The target is a YlbG family protein from Lacticaseibacillus, and the sequence used may be only one domain of it: MEAIRERRGLIVWLYSMRQLKQLRHYGTIYYASKRMKYVVMYVDQEAVPELKSKLEHLRFVRKVDESARPDLKTSYAKETAEED
The binder is a nanobody, numbered sequentially along the chain, and its starting sequence was: QVQLVESGGGSVQPGGSLRLSCVVSGYGLRTLYVGWFRQVPGKGLEWVSGIYIDDGDTYYADSVKGRFTISQDNAKNTVYLQMNSLKPEDTAMYYCAALMDDDYEGTIRLYWGKGTQVTVSS

Predicted starting complex, target first:
């Protein structure tokens, strides 16, 4: 019960890593690959539709994918410092 | 290895102030951003404030704007959170987190501290 809010990873694909700073306004970056030009942001499941839409409308964003596998969030859960 | 050490937590009365510190170390890694998060029992982790190290740009959650100030002392690899006009609802475990650039791996990752407790009560 202890407020384990469902969290989802958003994978934000960029045309250039120079645009990384502009994601500052949309949430917290948890991981990025400079070679593959993507950024992972974790958000509450409730916020996904709104945030994904905002990000997809940015000129510097190529696409936004959602994580399809919540059970693949083991590293995500460890990053919240609550459970392994 | 990366190490983040928080300090400065404690108990204060409503209206009081505390200053949290986060000392960041990680040989071979460059710190891009340091943020403060908090967790209240019964609720999820909440982002509080963050600072981008290269340009000093600062960000705040609406619930703390005007009361909290984040700052940096790069000579000491330290980020501070000055918390003024504290309210009982600010009671939480406060964690710092550092977004670090690993040039060798070509990756950027968020690392977490162990937390420091802040308690605001009469």
């Amino acid at each position: 019960m202890e407020a384990i809010r469902e969290r989802r990873g958003l994978i934000v694909w960029l045309y250039s890593m120079r645009q990384l700073k502009q994601l500052r306004h949309y949430g917290t970056i948890y991981y990025a690959s400079k070679r593959m030009k993507y950024v992972v942001m974790y958000v509450d499941q409730e916020a996904v539709p709104e945030l994904k839409s905002k990000l997809e409308h940015l000129r510097f964003v190529r696409k936004v994918d959602e994580s399809a596998r919540p059970d693949l969030k083991t590293s995500y859960a460890k990053e919240t410092a609550e459970e392994d | 290895q990366v190490q983040l050490v928080e300090s400065g937590g404690g108990s204060v009365q409503p209206g009081g102030s505390l200053r949290l510190s986060c000392v960041v170390s990680g040989y071979g890694l460059r710190t891009l951003y340091v943020g403060w998060f908090r967790q209240v029992p019964g609720k999820g982790l909440e982002w509080v404030s963050g600072i981008y190290i290269d340009d000093g740009d600062t960000y705040y959650a609406d619930s703390v704007k005007g009361r909290f100030t984040i700052s940096q002392d790069n000579a000491k690899n330290t980020v501070y959170l000055q918390m003024n006009s504290l309210k009982p609802e600010d009671t939480a475990m406060y964690y710092c987190a550092a977004l670090m650039d690993d040039d060798y791996e070509g990756t950027i990752r968020l690392y977490w501290g162990k937390g420091t407790q802040v308690t605001v009560s009469s």
Every structure and every outcome described here was computed by a model, not measured at the bench.

## Tyr52Leu/Asp55Leu/Asp57Arg/Gly106Ala

The starting design served as the first reference. In its CDR2, Tyr52 lay against target Arg24, Asp55 formed salt bridges with target Lys21 and Arg24, and Asp57 paired with Arg24. In CDR3, Gly106 made a backbone-to-backbone hydrogen bond with target Lys34. Checked in silico, this four-part candidate looked like a predicted downgrade, so the reference stood. Leu52 still rested on Arg24 and Ala106 kept its hydrogen bond, but Leu55 and Arg57 had no steady partner, and neighboring Asp54 lost its salt bridge with Arg24. The likely reason is the loss of negative charge facing a basic patch, though the substitutions cannot be separated.

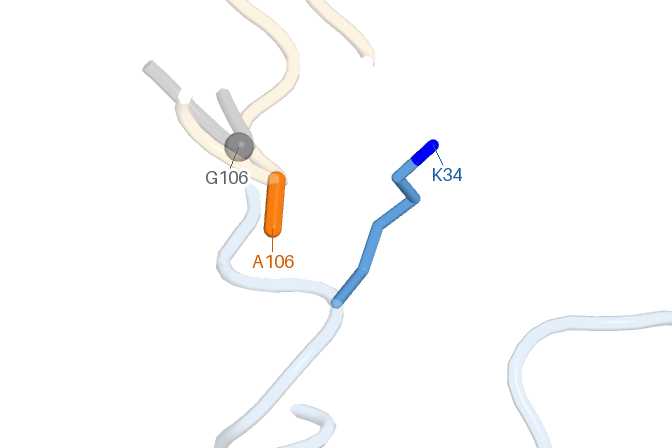
Close-up of Gly106Ala near target Lys34, with the old side chain in gray, the new one in orange and the target in blue. Dashes in these pictures mark polar contacts in a single prediction; the text goes by what most predictions agree on, which may be fewer bonds.

## Ile108Trp

Ile108, in CDR3, packed against target Ala32 and Lys34 and shared a backbone-to-backbone hydrogen bond with Ala32. The modeled complex suggested that the substitution loosened binding relative to the reference, which was kept. Trp108 held the hydrogen bond and reached target Leu20 and Ile29, but it gave up Lys34 and the pose shifted. Tryptophan's bulk probably fits less well here than the smaller isoleucine, even with more hydrophobic neighbors.

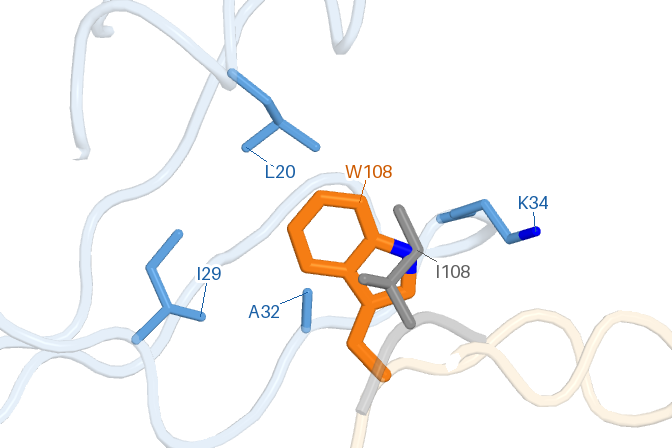
Close-up of Ile108Trp with target Leu20, Ile29, Ala32 and Lys34.

## Leu110Gly

Leu110, near the end of CDR3, packed its side chain on target Tyr30 while its backbone hydrogen-bonded to the backbone of the same residue. The Gly110 variant's predicted grip on the target was much looser than before, and the reference was unchanged. The model did not settle on a believable pose, so there were no new contacts to read. Glycine has no side chain to cover Tyr30, and that lost hydrophobic contact is the probable cause.

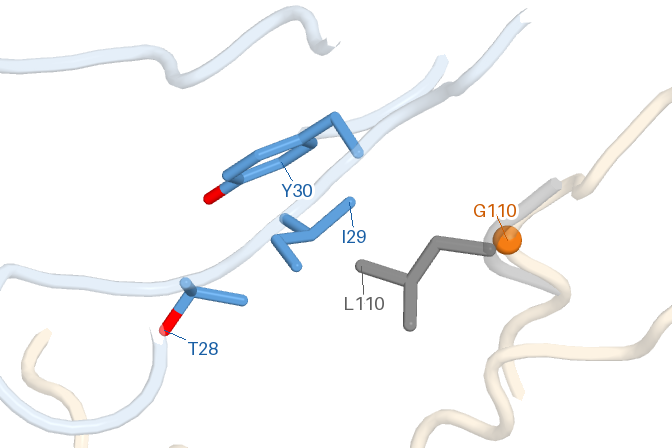
Close-up of Leu110Gly, laid onto the earlier design's pose, with target Thr28, Ile29 and Tyr30.

## Asp103Ile

Asp103, in CDR3, formed a salt bridge with target Lys34. Once it became isoleucine, the predicted interaction with the target was undermined, and the reference stayed in place. Ile103 only grazed Lys34. An uncharged side chain cannot pair with a lysine, which probably accounts for the result.

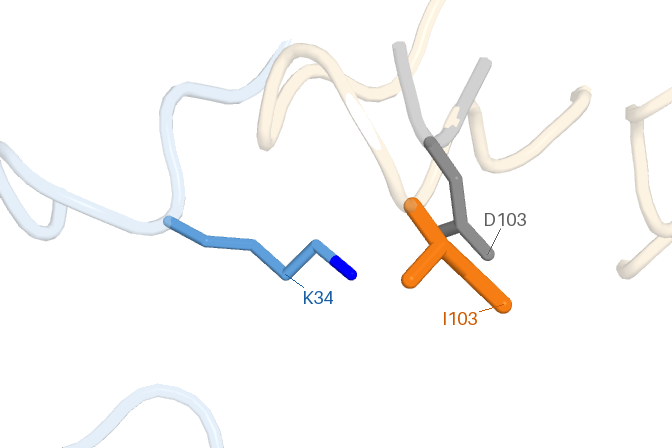
Close-up of Asp103Ile beside target Lys34.

## Tyr52Phe/Tyr59Lys/Leu99Tyr/Leu110Phe

Two of these positions are in CDR2: Tyr52 lay on target Arg24, and Tyr59 touched both Arg24 and His25. The other two are in CDR3: Leu99 packed on target Ile29, and Leu110 covered Tyr30 and hydrogen-bonded to its backbone. The expected effect on affinity was strongly detrimental, and the reference did not change. No reliable pose emerged for the combination, so its contacts cannot be compared, nor can the blame be assigned to any one substitution.

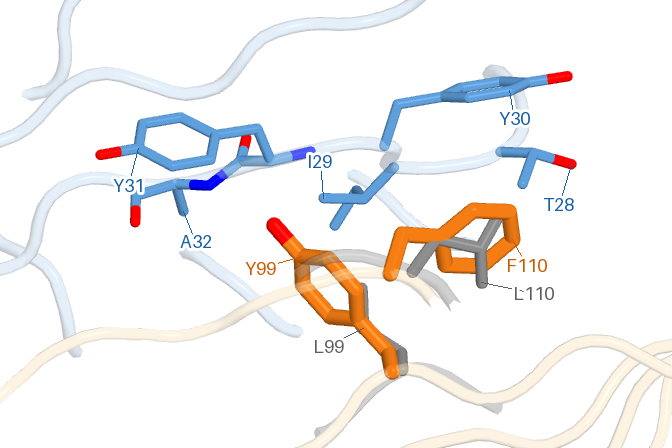
Close-up of Leu110Phe and Leu99Tyr, laid onto the earlier design's pose, with target Thr28, Ile29, Tyr30, Tyr31 and Ala32.

## Leu110Val

This candidate returned to Leu110, the CDR3 residue that packed on target Tyr30 and hydrogen-bonded to its backbone. In silico, the valine looked like a severe predicted downgrade, and the reference was retained. Again the model offered no pose worth trusting. Valine is hydrophobic but smaller than leucine, so it probably covers Tyr30 less completely.

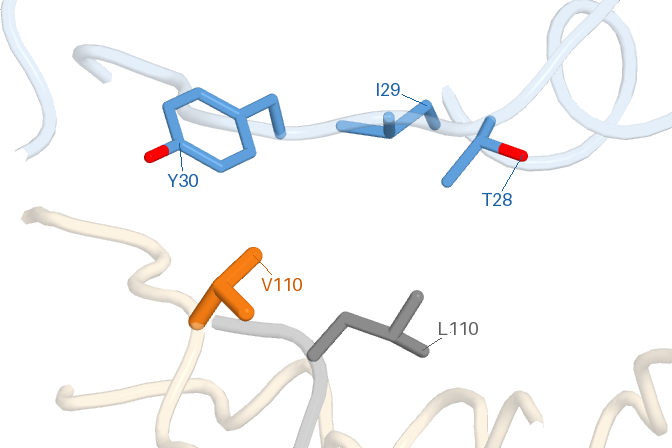
Close-up of Leu110Val with target Thr28, Ile29 and Tyr30.

## Leu99Ile

Leu99, in CDR3, packed on target Ile29. The modeled complex suggested that isoleucine loosened binding greatly compared with the reference, which therefore stood. The pose was too uncertain to show what replaced the old contact. Leucine and isoleucine match in size and polarity, so side-chain shape may be what matters, but the contacts do not establish it.

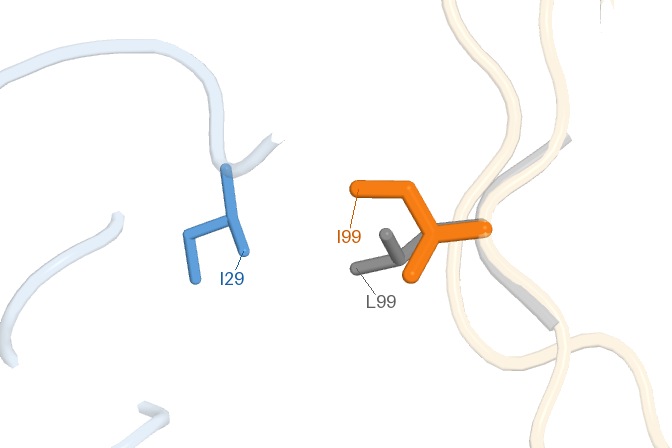
Close-up of Leu99Ile, laid onto the earlier design's pose, with target Ile29.

## Arg109Trp

Arg109, in CDR3, lay against target Tyr31. The Trp109 variant's predicted grip was neither tighter nor looser than before, and the reference was kept. Trp109 also lay against Tyr31, although the pose moved and Asp54 lost its salt bridge with target Arg24. Both side chains can cover an aromatic ring, which may be why the exchange was tolerated.

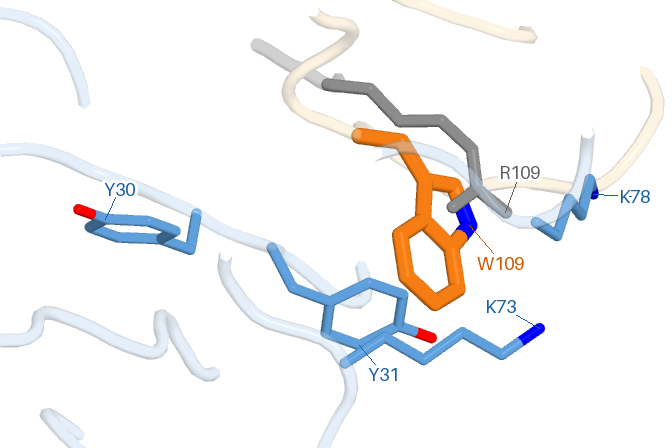
Close-up of Arg109Trp with target Tyr30, Tyr31, Lys73 and Lys78.

## Tyr33Lys

Tyr33, in CDR1, made only slight contact with target Thr28. With lysine there, the predicted interaction was weakened, and the reference held. Lys33 found no steady partner, the pose shifted, and Asp54 lost its salt bridge with target Arg24. A new positive charge close to the target's own basic residues is a plausible cause.

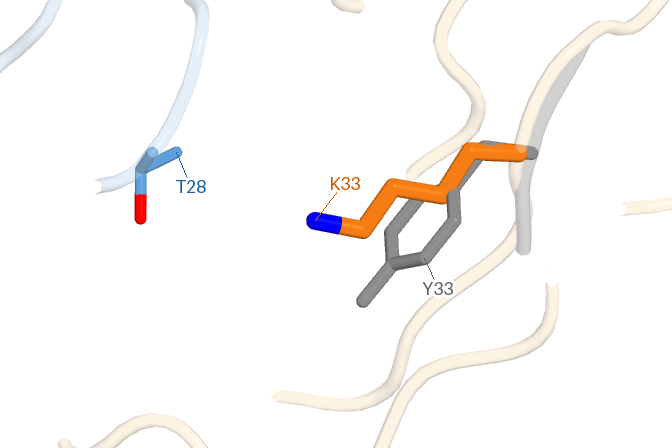
Close-up of Tyr33Lys near target Thr28.

## Asp55Trp/Tyr59Asp/Leu99Tyr/Asp103Glu

In CDR2, Asp55 formed salt bridges with target Lys21 and Arg24, and Tyr59 packed on Arg24 and His25. In CDR3, Leu99 lay on target Ile29, and Asp103 paired with Lys34. The expected effect on affinity was heavily detrimental, so the reference remained. The model gave no dependable pose, and with four substitutions made together the cause cannot be isolated.

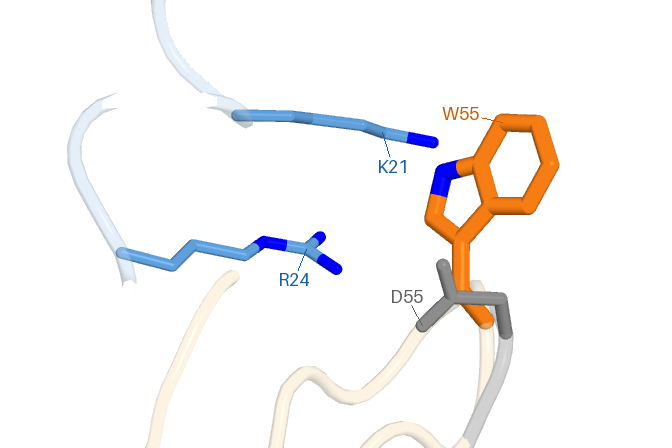
Close-up of Asp55Trp, laid onto the earlier design's pose, with target Lys21 and Arg24.

## Arg109Val

Here the CDR3 arginine that lay on target Tyr31 became valine. Checked in silico, the substitution looked like a predicted upgrade. Val109 was carried forward, and the design containing it became the new reference. The valine still packed on Tyr31, and the pose shifted. Because the listed contact was the same before and after, it does not explain the gain.

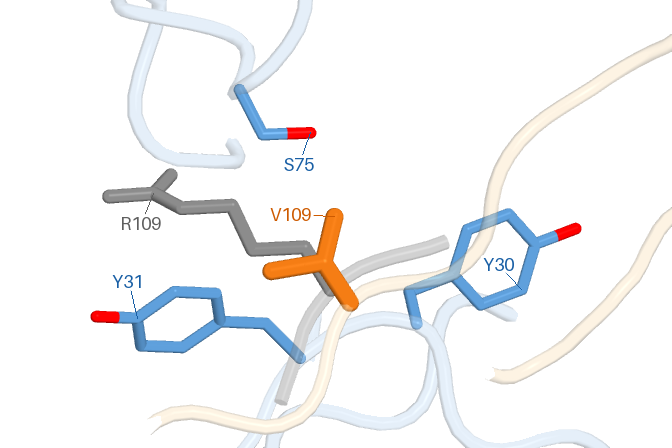
Close-up of Arg109Val with target Tyr30, Tyr31 and Ser75.

## Asp55Glu

In the new reference, Asp55 in CDR2 formed a salt bridge with target Arg24. The modeled complex suggested that glutamate loosened binding, and the Val109 reference stood. Glu55 lay against target Lys21 without a salt bridge. The pose also shifted, costing Asp54 its salt bridges with Lys21 and Arg24, and Tyr59 its hydrogen bond to His25. The charge was unchanged, so the longer side chain probably disturbed this crowded acidic cluster.

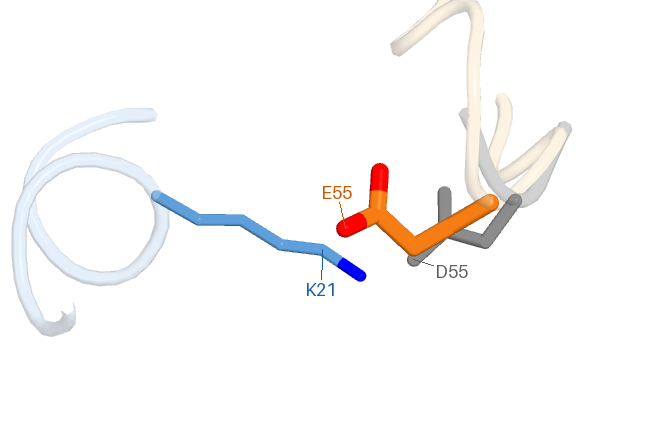
Close-up of Asp55Glu, with the old binder laid onto the new pose, beside target Lys21.

## Tyr59Arg

Tyr59, in CDR2, packed on target Arg24 and His25 and hydrogen-bonded to His25. The Arg59 variant's predicted grip was about the same as before, so the reference did not change. Arg59 kept a hydrogen bond to His25 and added one from its side chain to the backbone of Arg24. These polar contacts probably made up for the lost packing.

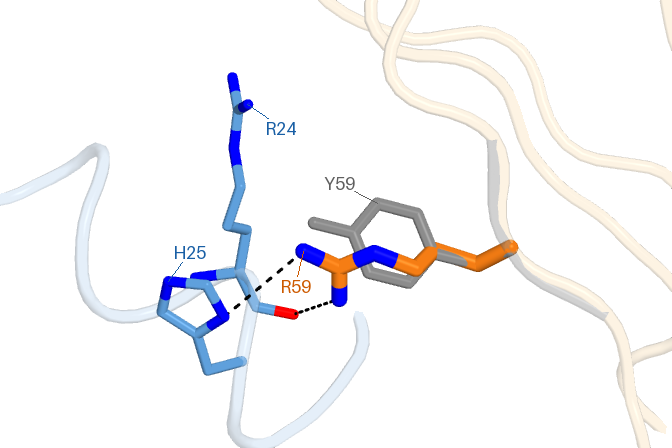
Close-up of Tyr59Arg, with the old binder laid onto the new pose, beside target Arg24 and His25.

## Tyr52Glu

Tyr52, in CDR2, lay against target Arg24. Once it was glutamate, the predicted interaction with the target was strengthened. Glu52 was carried forward alongside Val109 as the new reference. It formed a salt bridge with Arg24 and packed on target Lys21. The pose shifted: Asp57 gained a salt bridge with Lys21, and Tyr33 and Leu99 came to rest on Arg24, while Asp54 and Asp55 lost salt bridges there. A negative charge between two basic residues is the likely benefit.

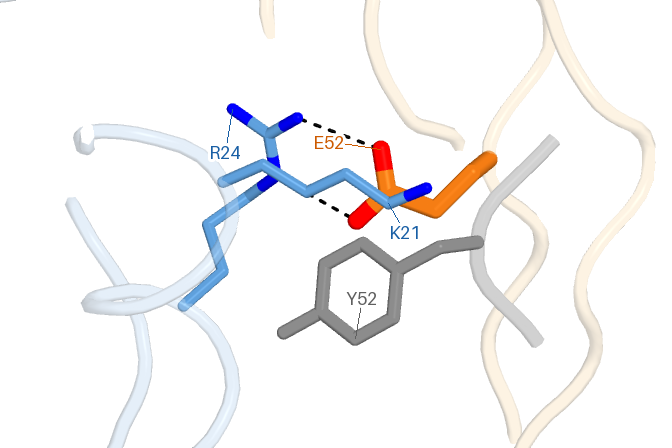
Close-up of Tyr52Glu with target Lys21 and Arg24.

## Thr107Val

Thr107, in CDR3, packed on target Tyr31. No effect on affinity was expected from valine, and the reference was kept. Val107 packed on Tyr31 just as threonine had. The two side chains are similar in size, which probably explains the neutral result.

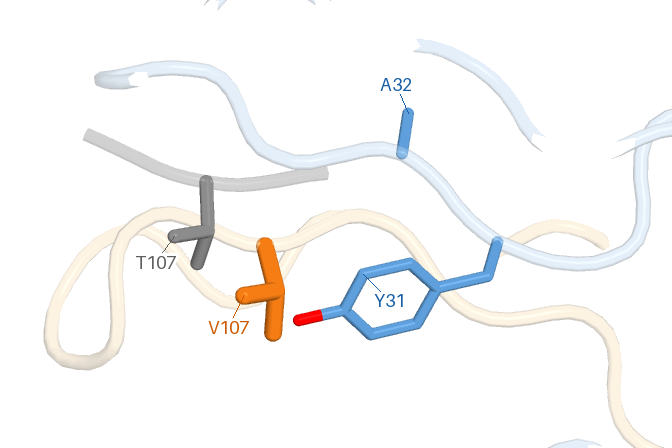
Close-up of Thr107Val with target Tyr31 and Ala32.

## Asp103Glu

Asp103, in CDR3, still formed its salt bridge with target Lys34 in the current reference. Checked in silico, the glutamate looked like a wash, and the reference stayed as it was. Glu103 made the same salt bridge, so keeping the negative charge was probably enough.

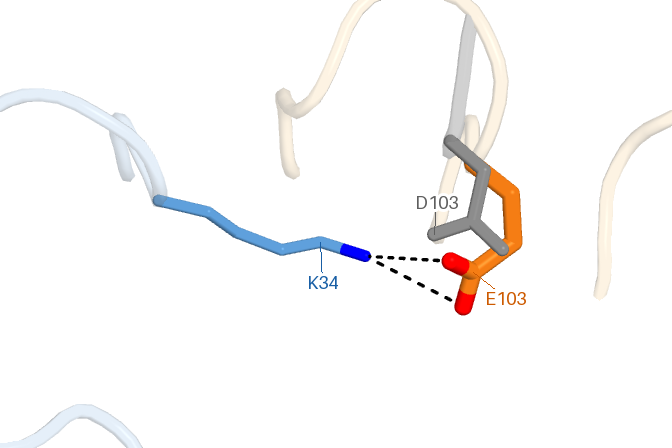
Close-up of Asp103Glu beside target Lys34.

## Tyr59Lys/Leu99Asn/Asp103Glu/Val109Arg

In the reference, Tyr59 packed on target His25, Leu99 on Arg24 and Ile29, and Val109 on Tyr31, while Asp103 paired with Lys34. The last substitution restored the starting arginine. The modeled complex suggested that the set tightened binding, and all four were carried forward with Glu52 as the new reference. Asn99 hydrogen-bonded to Arg24 and, through its side chain, to the backbone of Ile29. Lys59 and Arg109 kept their predecessors' contacts, whereas Glu103 hardly met Lys34. Ile108 also reached target Leu20, and Leu110 reached Thr28. Asparagine's new polar contacts may have helped, but the gain belongs to the set.

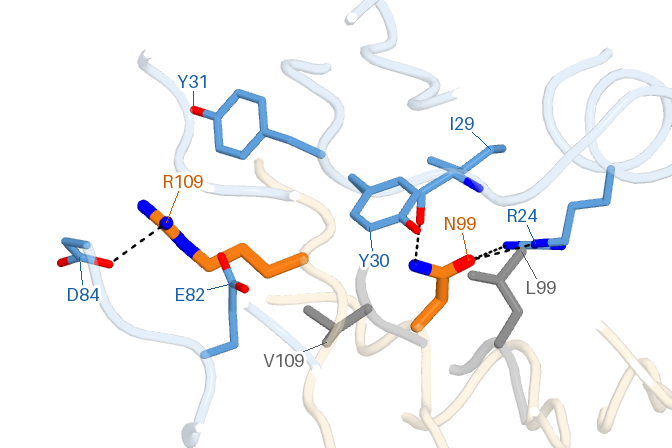
Close-up of Leu99Asn and Val109Arg with target Arg24, Ile29, Tyr30, Tyr31, Glu82 and Asp84.

## Asn99Asp

Asn99, in CDR3, hydrogen-bonded to target Arg24 and to the backbone of Ile29. The Asp99 variant's predicted grip was far looser than before, and the reference held. Asp99 did form a salt bridge with Arg24, but the hydrogen bond to Ile29 disappeared, the pose shifted, and Phe37 and Leu110 both lost contact with target Thr28. The added charge probably did not repay those losses.

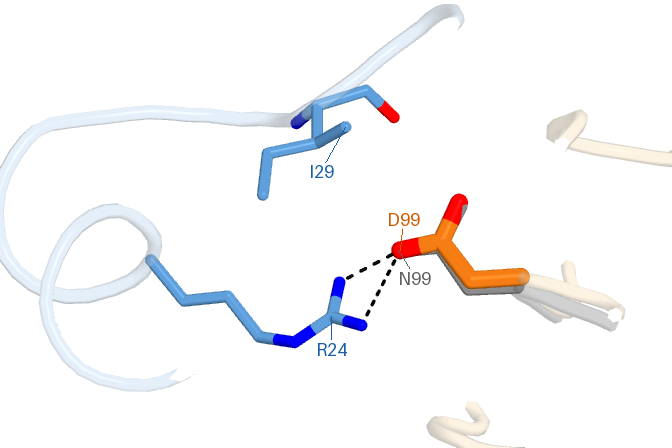
Close-up of Asn99Asp with target Arg24 and Ile29.

## Leu32Tyr/Asp55Asn/Asn99Ile/Tyr111Phe

Leu32, in CDR1, just brushed target Arg24. Asp55, in CDR2, formed a salt bridge with Lys21. In CDR3, Asn99 held its hydrogen bonds to Arg24 and the Ile29 backbone, while Tyr111 had no steady contact. With all four changed, the predicted interaction was badly undermined, and the reference stood. No trustworthy pose was found. Losing the charge at 55 and the polar group at 99 may both have contributed, but nothing here separates them.

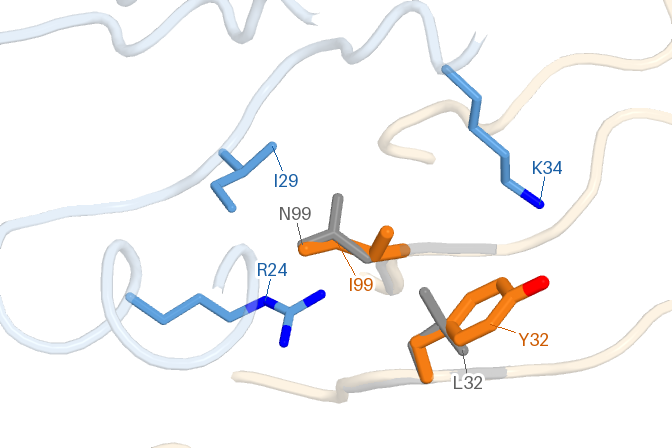
Close-up of Asn99Ile and Leu32Tyr, laid onto the earlier design's pose, with target Arg24, Ile29 and Lys34.

## The final design

The last reference was the best design overall, and it was predicted to be far better than the start. It differs from the starting design by Tyr52Glu, Tyr59Lys, Leu99Asn and Asp103Glu: QVQLVESGGGSVQPGGSLRLSCVVSGYGLRTLYVGWFRQVPGKGLEWVSGIEIDDGDTKYADSVKGRFTISQDNAKNTVYLQMNSLKPEDTAMYYCAANMDDEYEGTIRLYWGKGTQVTVSS

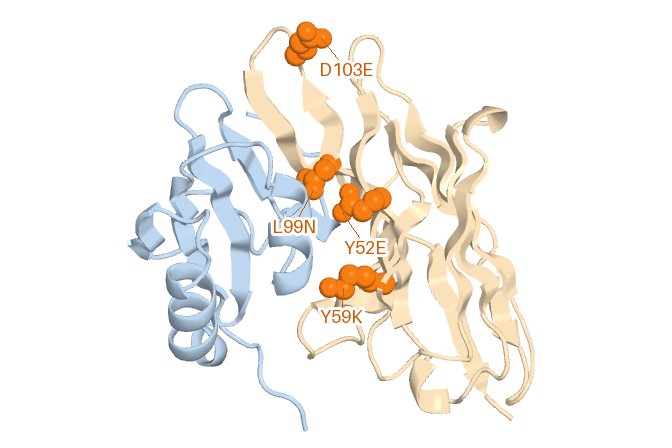
The whole final complex, with the target in pale blue, the binder in pale orange and the side chains that differ from the start as orange spheres.

## What this target wants from a binder

The predictions favor negative charge in CDR2, facing target Lys21 and Arg24. Glutamate suited position 52, but aspartate was preferred at 55, where glutamate alone did worse. Adding lysine at position 33, near this basic patch, was also unfavorable.

In CDR3, the backbone at 106, 108 and 110 hydrogen-bonds to the target strand and its edge. Leucine is the safest choice at 110: glycine and valine each failed badly, and phenylalanine appeared only in a failed combination. Isoleucine at 108 was preferred to tryptophan.

Position 99 was the most exacting. Asparagine is favored there, although it arrived with other changes. Aspartate in its place was much worse, as was isoleucine in place of the original leucine.

Position 103 favors an acid over isoleucine, with aspartate and glutamate interchangeable when tested alone. In the final model, however, the salt bridge to Lys34 comes from Asp101.

Other positions were more forgiving. Position 107 accepted threonine or valine. Position 109 accepted arginine, tryptophan or valine against Tyr31. Position 59 accepted tyrosine or arginine beside His25, and lysine appeared there in both a failed and a successful combination.

The broader lesson is to match the basic patch with well-placed acids, preserve the hydrophobic fit at 108 and 110, and not assume that one more salt bridge will offset a lost fit.